# Nanobody substitutions against a bacterial acyl carrier protein

The target, a bacterial acyl carrier protein: MSASQQPPTSSADATAREISEWLKKYMSELLSLPASDINTATTFDRYGLDSSAAVGMTGDLGDWLGIEVDTAAPYEHPTIEKLSRALASDKRLLARRAAQAGKATGS

The starting nanobody, numbered sequentially like the target: QVQLQESGGGLVQAGGSLRLSCAASGNISSDVLMGWYRQAPGKEREFVAGILAKEEIYADSVKGRFTISRDNAKNTVYLQMNSLKPEDTAVYYCAALGGLLRPTYWGQGTQVTVSS

All structures and binding outcomes here are computed predictions, with no experimental measurements behind them.

## Serine in place of Gly99

What does serine do in place of Gly99, in the binder's CDR3 loop? Predicted binding is essentially unchanged, so the starting design remains the current lead. Glycine's backbone hydrogen bond to target Arg97 gives way to serine's contact with Ala14 and hydrogen bond to Glu18. Binder Gly98 picks up the bond to Arg97, and the gains and losses may simply cancel.

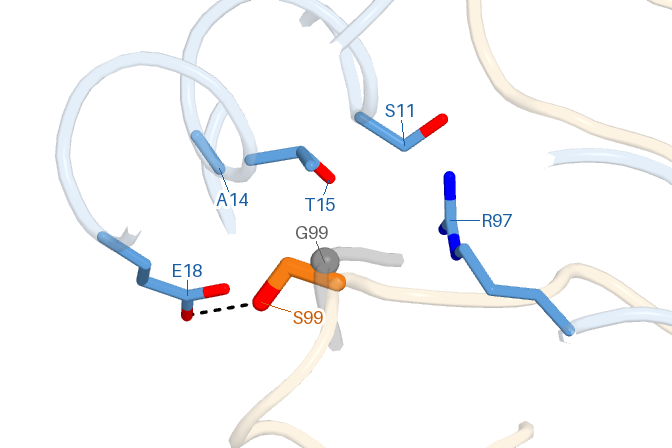
Serine in place of Gly99 near target Ala14, Glu18 and Arg97, with the old residue gray, the new one orange and the target blue. The close-ups each come from a single predicted structure, whose polar contacts are dashed; the discussion ignores those that don't recur across predictions.

## Glycine in place of Leu101

How does the binder fare with glycine in place of Leu101 in CDR3? It ranks lower. Leucine rests against target Glu18 and makes a backbone hydrogen bond to it, while the candidate has no reliably modelled complex. Glycine removes the side chain and probably loosens the loop.

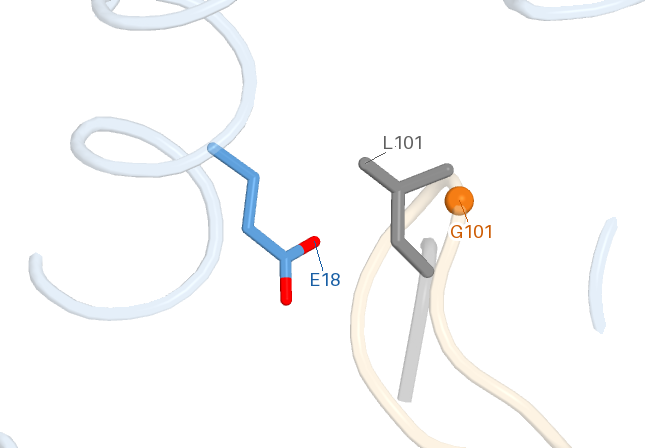
Glycine in place of Leu101, beside target Glu18.

## Isoleucine in place of Leu97, leucine in place of Gly99

What if CDR3 takes isoleucine in place of Leu97 and leucine in place of Gly99? The pair is disfavored by the calculation. In the current lead, Leu97 lies against Arg97, Ala98 and Ala101 on a target helix, and the Gly99 backbone bonds to that arginine. The candidate cannot be placed with confidence. Altered branching or added bulk could be responsible, but the two cannot be separated.

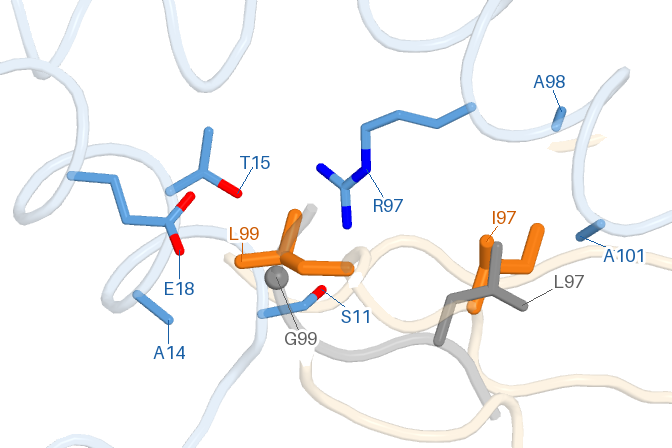
Isoleucine in place of Leu97 and leucine in place of Gly99, with target Glu18, Arg97, Ala98 and Ala101.

## Tyrosine in place of Leu100

How does tyrosine compare with Leu100 in CDR3? Predicted binding is much weaker. Leucine sits among target Thr15, Trp64 and Arg97, with a backbone hydrogen bond to Glu18. No dependable arrangement emerges with tyrosine, whose long, rigid ring may fit this site poorly.

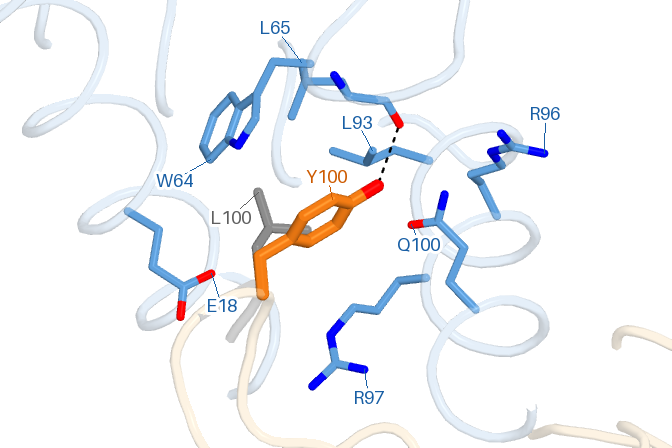
Tyrosine in place of Leu100, among target Glu18, Trp64, Leu65, Leu93 and Arg97.

## Glutamate in place of Leu97

What happens with glutamate in place of the binder's Leu97? The candidate ranks far lower, and its position on the target is uncertain. Target Arg97 might seem a natural partner for an acid, but leucine also covers target Ala98 and Ala101. Burying a charge against those methyl groups probably costs too much.

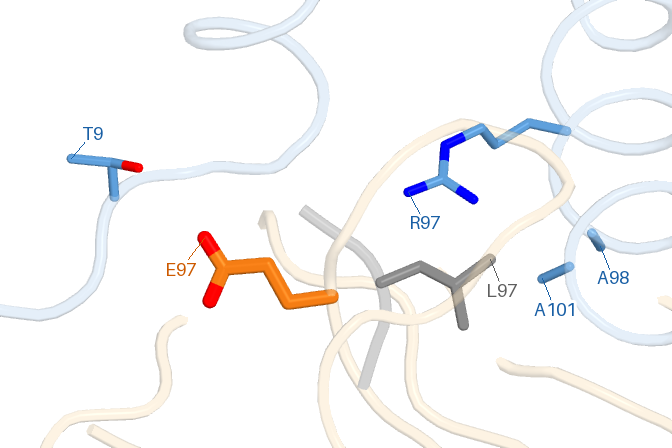
Glutamate in place of Leu97, overlaid on the earlier design's pose beside target Arg97, Ala98 and Ala101.

## Proline in place of Leu52, threonine in place of Leu97

And proline in place of Leu52 in CDR2, together with threonine in place of Leu97? The calculation strongly disfavors them and yields no trustworthy complex. Both leucines touch the same target helix, Leu52 at Leu94. Proline could distort CDR2, and threonine offers less nonpolar surface, so either might contribute.

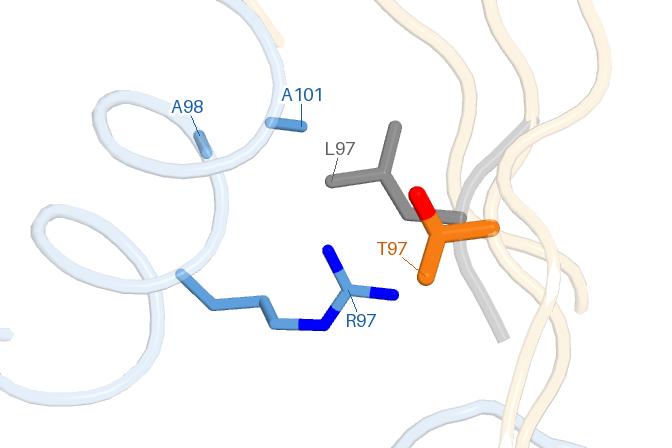
Threonine in place of Leu97, overlaid on the earlier design's pose near target Arg97, Ala98 and Ala101.

## Lysine in place of Leu52

What does lysine do in place of the binder's Leu52? Predicted binding is much stronger, and this candidate becomes the current lead. Lysine keeps the contact with target Leu94 while adding a salt bridge to Asp13 and a hydrogen bond to Ser89. Its hydrocarbon stem and charged tip seem well matched to a nonpolar patch with a polar rim.

CDR1 shifts too. Binder Asp31 and Leu33 give up their backbone hydrogen bonds to target Ser11 and now meet target Asp13 and Leu94, respectively, although this brings the two aspartates close together.

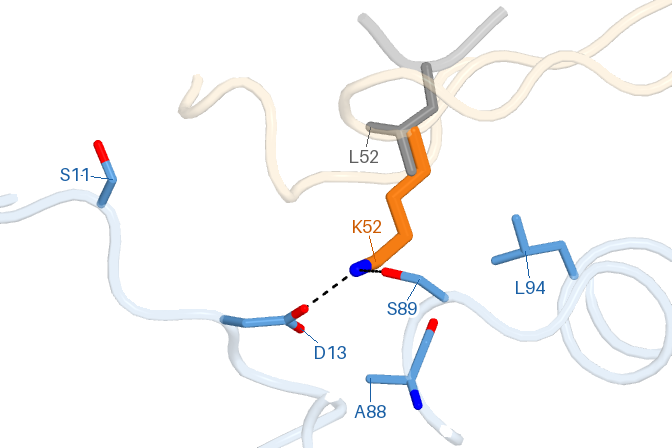
Lysine in place of Leu52, with target Asp13, Ser89 and Leu94.

## Glutamate in place of Gly98

How does CDR3 respond to glutamate in place of Gly98? The substitution is favored by the calculation and joins Lys52 in the current lead. Glycine only grazes target Ala14, Thr15 and Arg97, and glutamate merely brushes Ala14, so direct contacts explain little.

The benefit may come through the loop's shape. Binder Gly99, Arg102 and Thr104 gain hydrogen bonds to target Arg97, although Leu97 loses its own. Lys52 also releases target Ser89, and Leu100 leaves target Trp64.

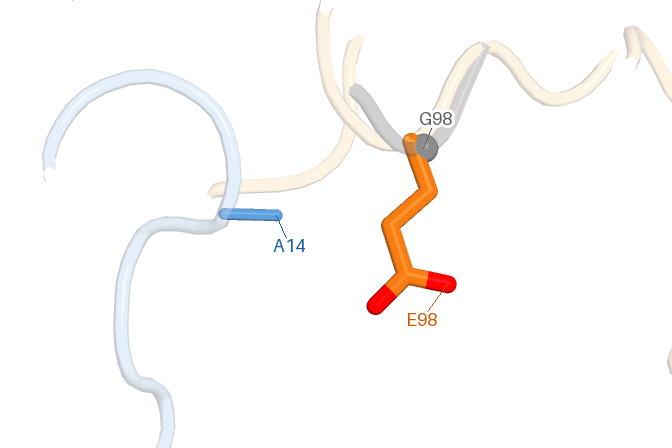
Glutamate in place of Gly98, next to target Ala14.

## Tryptophan in place of Asp31, tyrosine in place of Leu100

What comes of tryptophan in place of Asp31 in CDR1, plus tyrosine in place of Leu100? The pair ranks below the current lead. Tryptophan removes the like-charge pairing with target Asp13 and lies against Ala12 and Asp13. Where leucine touches target Thr15 and Leu93, tyrosine reaches Leu65, Leu93 and Arg97 and adds hydrogen bonds.

These contacts do not explain the decline. Tyrosine's earlier result makes it a suspect, but tryptophan's effect alone is unknown.

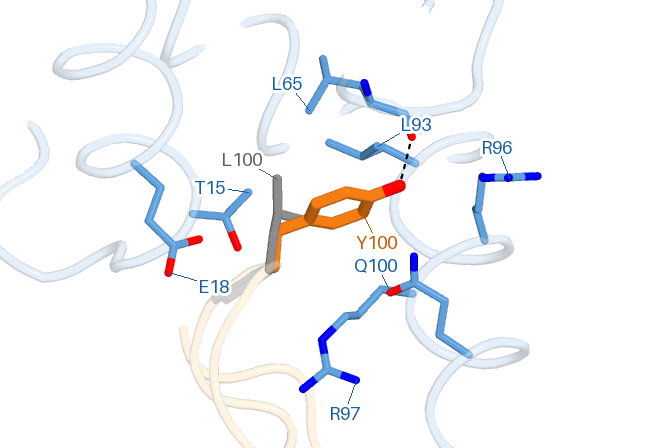
Tyrosine in place of Leu100, with target Thr15, Glu18, Leu65, Leu93 and Arg97.

## Glutamine in place of Leu97

Where does glutamine in place of the binder's Leu97 rank? Far below the current lead. Leucine covers target Arg97 and Ala101, whereas the glutamine candidate finds no convincing placement. Glutamine is neutral, so the earlier trouble with glutamate probably goes beyond charge: this spot seems to need a nonpolar side chain.

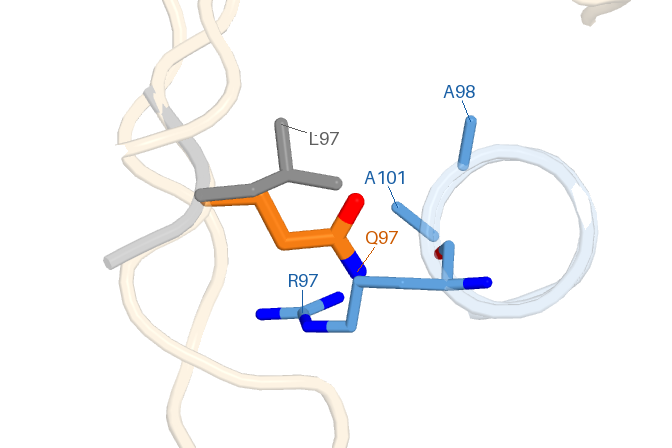
Glutamine in place of Leu97, superimposed on the earlier design's pose with target Arg97, Ala98 and Ala101.

## Asparagine in place of Ala53

What is the effect of asparagine in place of Ala53 in CDR2? The ranking hardly moves, and alanine stays. Neither residue makes lasting contact with the target, which likely explains the indifference. Nearby, binder Glu55 loses touch with target Lys91 at no evident cost.

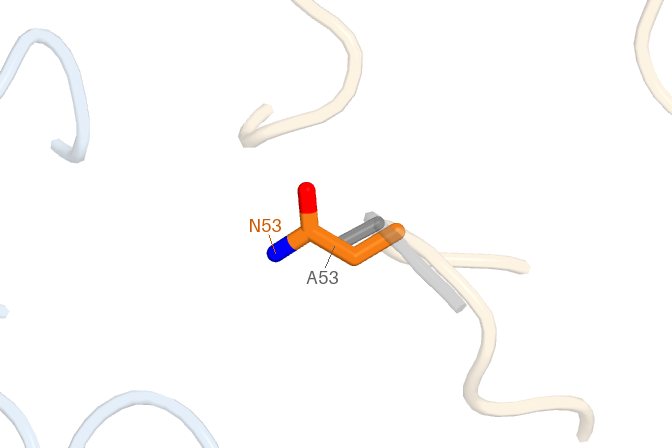
Asparagine in place of Ala53, with no target residue near enough to draw.

## Tyrosine in place of Leu97

How about tyrosine in place of the binder's Leu97? Predicted binding weakens sharply. Leucine's fit against target Arg97 and Ala101 gives way to a complex too uncertain to interpret. The ring may be too bulky to lie against the helix, suggesting that size matters alongside polarity.

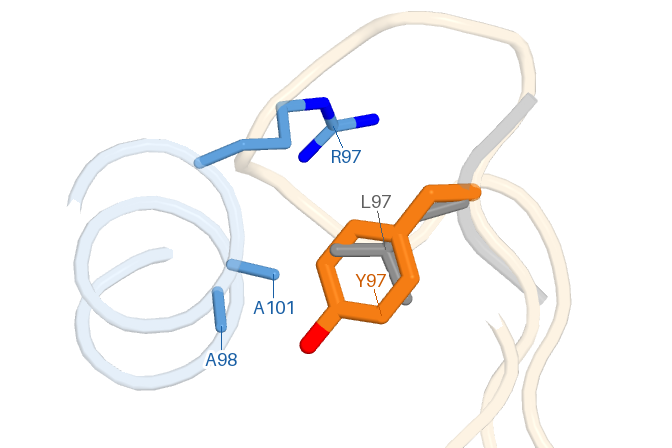
Tyrosine in place of Leu97, laid over the earlier design's pose beside target Arg97, Ala98 and Ala101.

## Arginine in place of Ser29

What follows from arginine in place of Ser29 in CDR1? The candidate ranks about level with the current lead and is not carried forward. Serine has no persistent partner, while arginine reaches target Ala12. It forms no salt bridge with nearby Asp13, and the peripheral touch appears to add little.

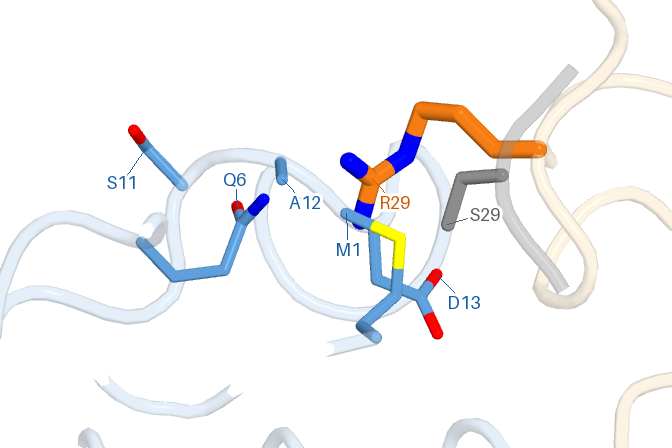
Arginine in place of Ser29, near target Ser11, Ala12 and Asp13.

## Isoleucine in place of Glu55, valine in place of Thr104

What if CDR2 has isoleucine in place of Glu55, and CDR3 valine in place of Thr104? Predicted binding is stronger, and both enter the current lead. Glutamate touches only target Lys91, whereas isoleucine spreads across Ser89, Lys91 and Leu94. Valine gives up threonine's hydrogen bond to target Arg97 and only skims Arg97 and Ala101.

Broader nonpolar contact around Leu94 is a plausible explanation, but neither substitution is tested alone.

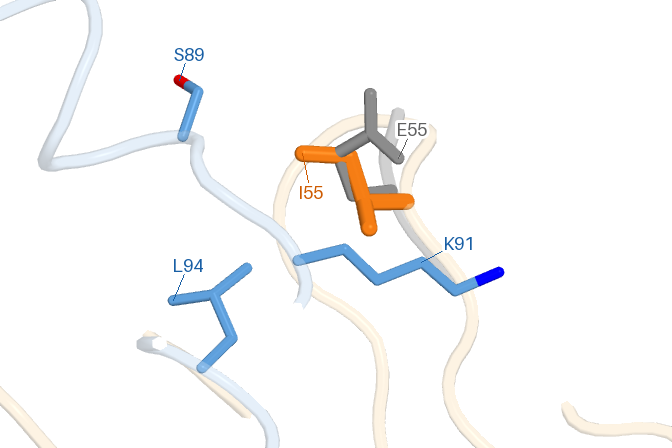
Isoleucine in place of Glu55, with target Ser89, Lys91 and Leu94.

## Isoleucine in place of Leu97, valine in place of Leu100

How does CDR3 take isoleucine in place of Leu97 with valine in place of Leu100? The combination is strongly disfavored by the calculation. Isoleucine still meets target Arg97 and Ala101. Valine keeps the backbone hydrogen bond to target Glu18 but loses leucine's contacts with Thr15, Leu93 and Arg97.

Valine may be too short, though isoleucine also appears in an earlier disfavored pair and could share responsibility.

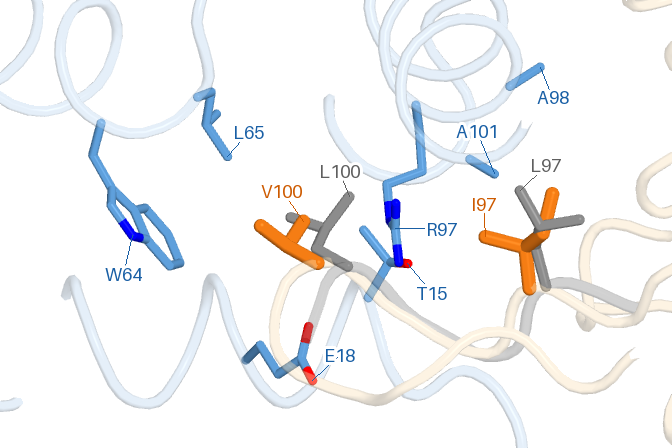
Isoleucine in place of Leu97 and valine in place of Leu100, with target Thr15, Glu18, Arg97 and Ala101.

## Asparagine in place of Leu100

What does asparagine do in place of the binder's Leu100? It ranks lower, so leucine stays. The backbone hydrogen bond to target Glu18 and the contact with Arg97 survive, but the contacts with Thr15 and Leu93 vanish. A polar amide is probably a poor stand-in for leucine's hydrocarbon between these helices.

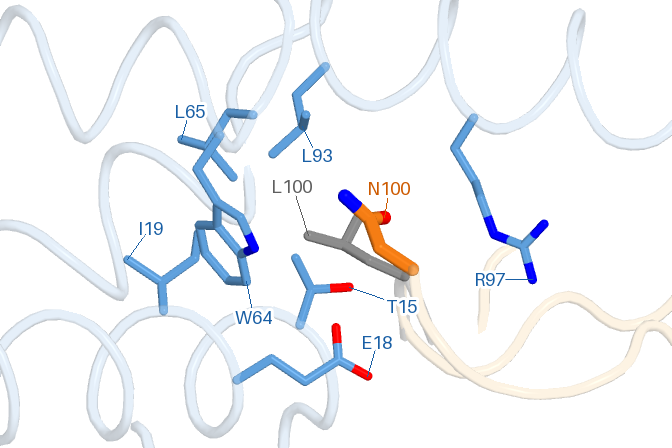
Asparagine in place of Leu100, among target Thr15, Glu18, Leu93 and Arg97.

## What this target wants from a binder

The best design overall carries Lys52, Ile55, Glu98 and Val104. It ranks far above the starting nanobody, and its interface is predicted with confidence.

Its sequence: QVQLQESGGGLVQAGGSLRLSCAASGNISSDVLMGWYRQAPGKEREFVAGIKAKIEIYADSVKGRFTISRDNAKNTVYLQMNSLKPEDTAVYYCAALEGLLRPVYWGQGTQVTVSS

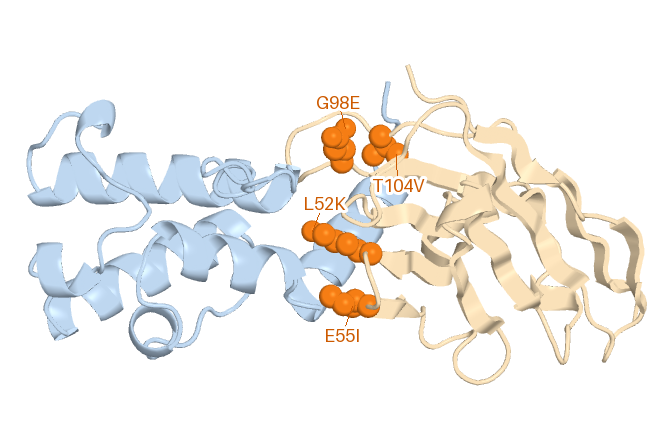
The whole final complex, with the target pale blue, the binder pale orange and the side chains that differ from the start as orange spheres.

The predictions favor a largely nonpolar face along the target helix that runs through Leu94, Ala98 and Ala101. Binder Leu33, Ile55 and Ile57 gather around Leu94, while framework Tyr37 and Phe47 cover Ala98. At binder position 52, they favor lysine, which touches Leu94 and also reaches target Asp13.

In CDR3, the calculation prefers leucine at positions 97 and 100 to every alternative tried, and leucine to glycine at 101. Backbone hydrogen bonds tie this loop to target Glu18 and Arg97, and binder Glu98 may help by shaping it. The substitutions tried at positions 29 and 53 make little difference.

For stronger predicted binding, avoid polar or aromatic side chains at binder positions 97 and 100, and be wary of even isoleucine or valine there. Extra contacts alone are no guarantee of a higher rank, and at the center of this interface, shape seems to matter as much as hydrophobicity.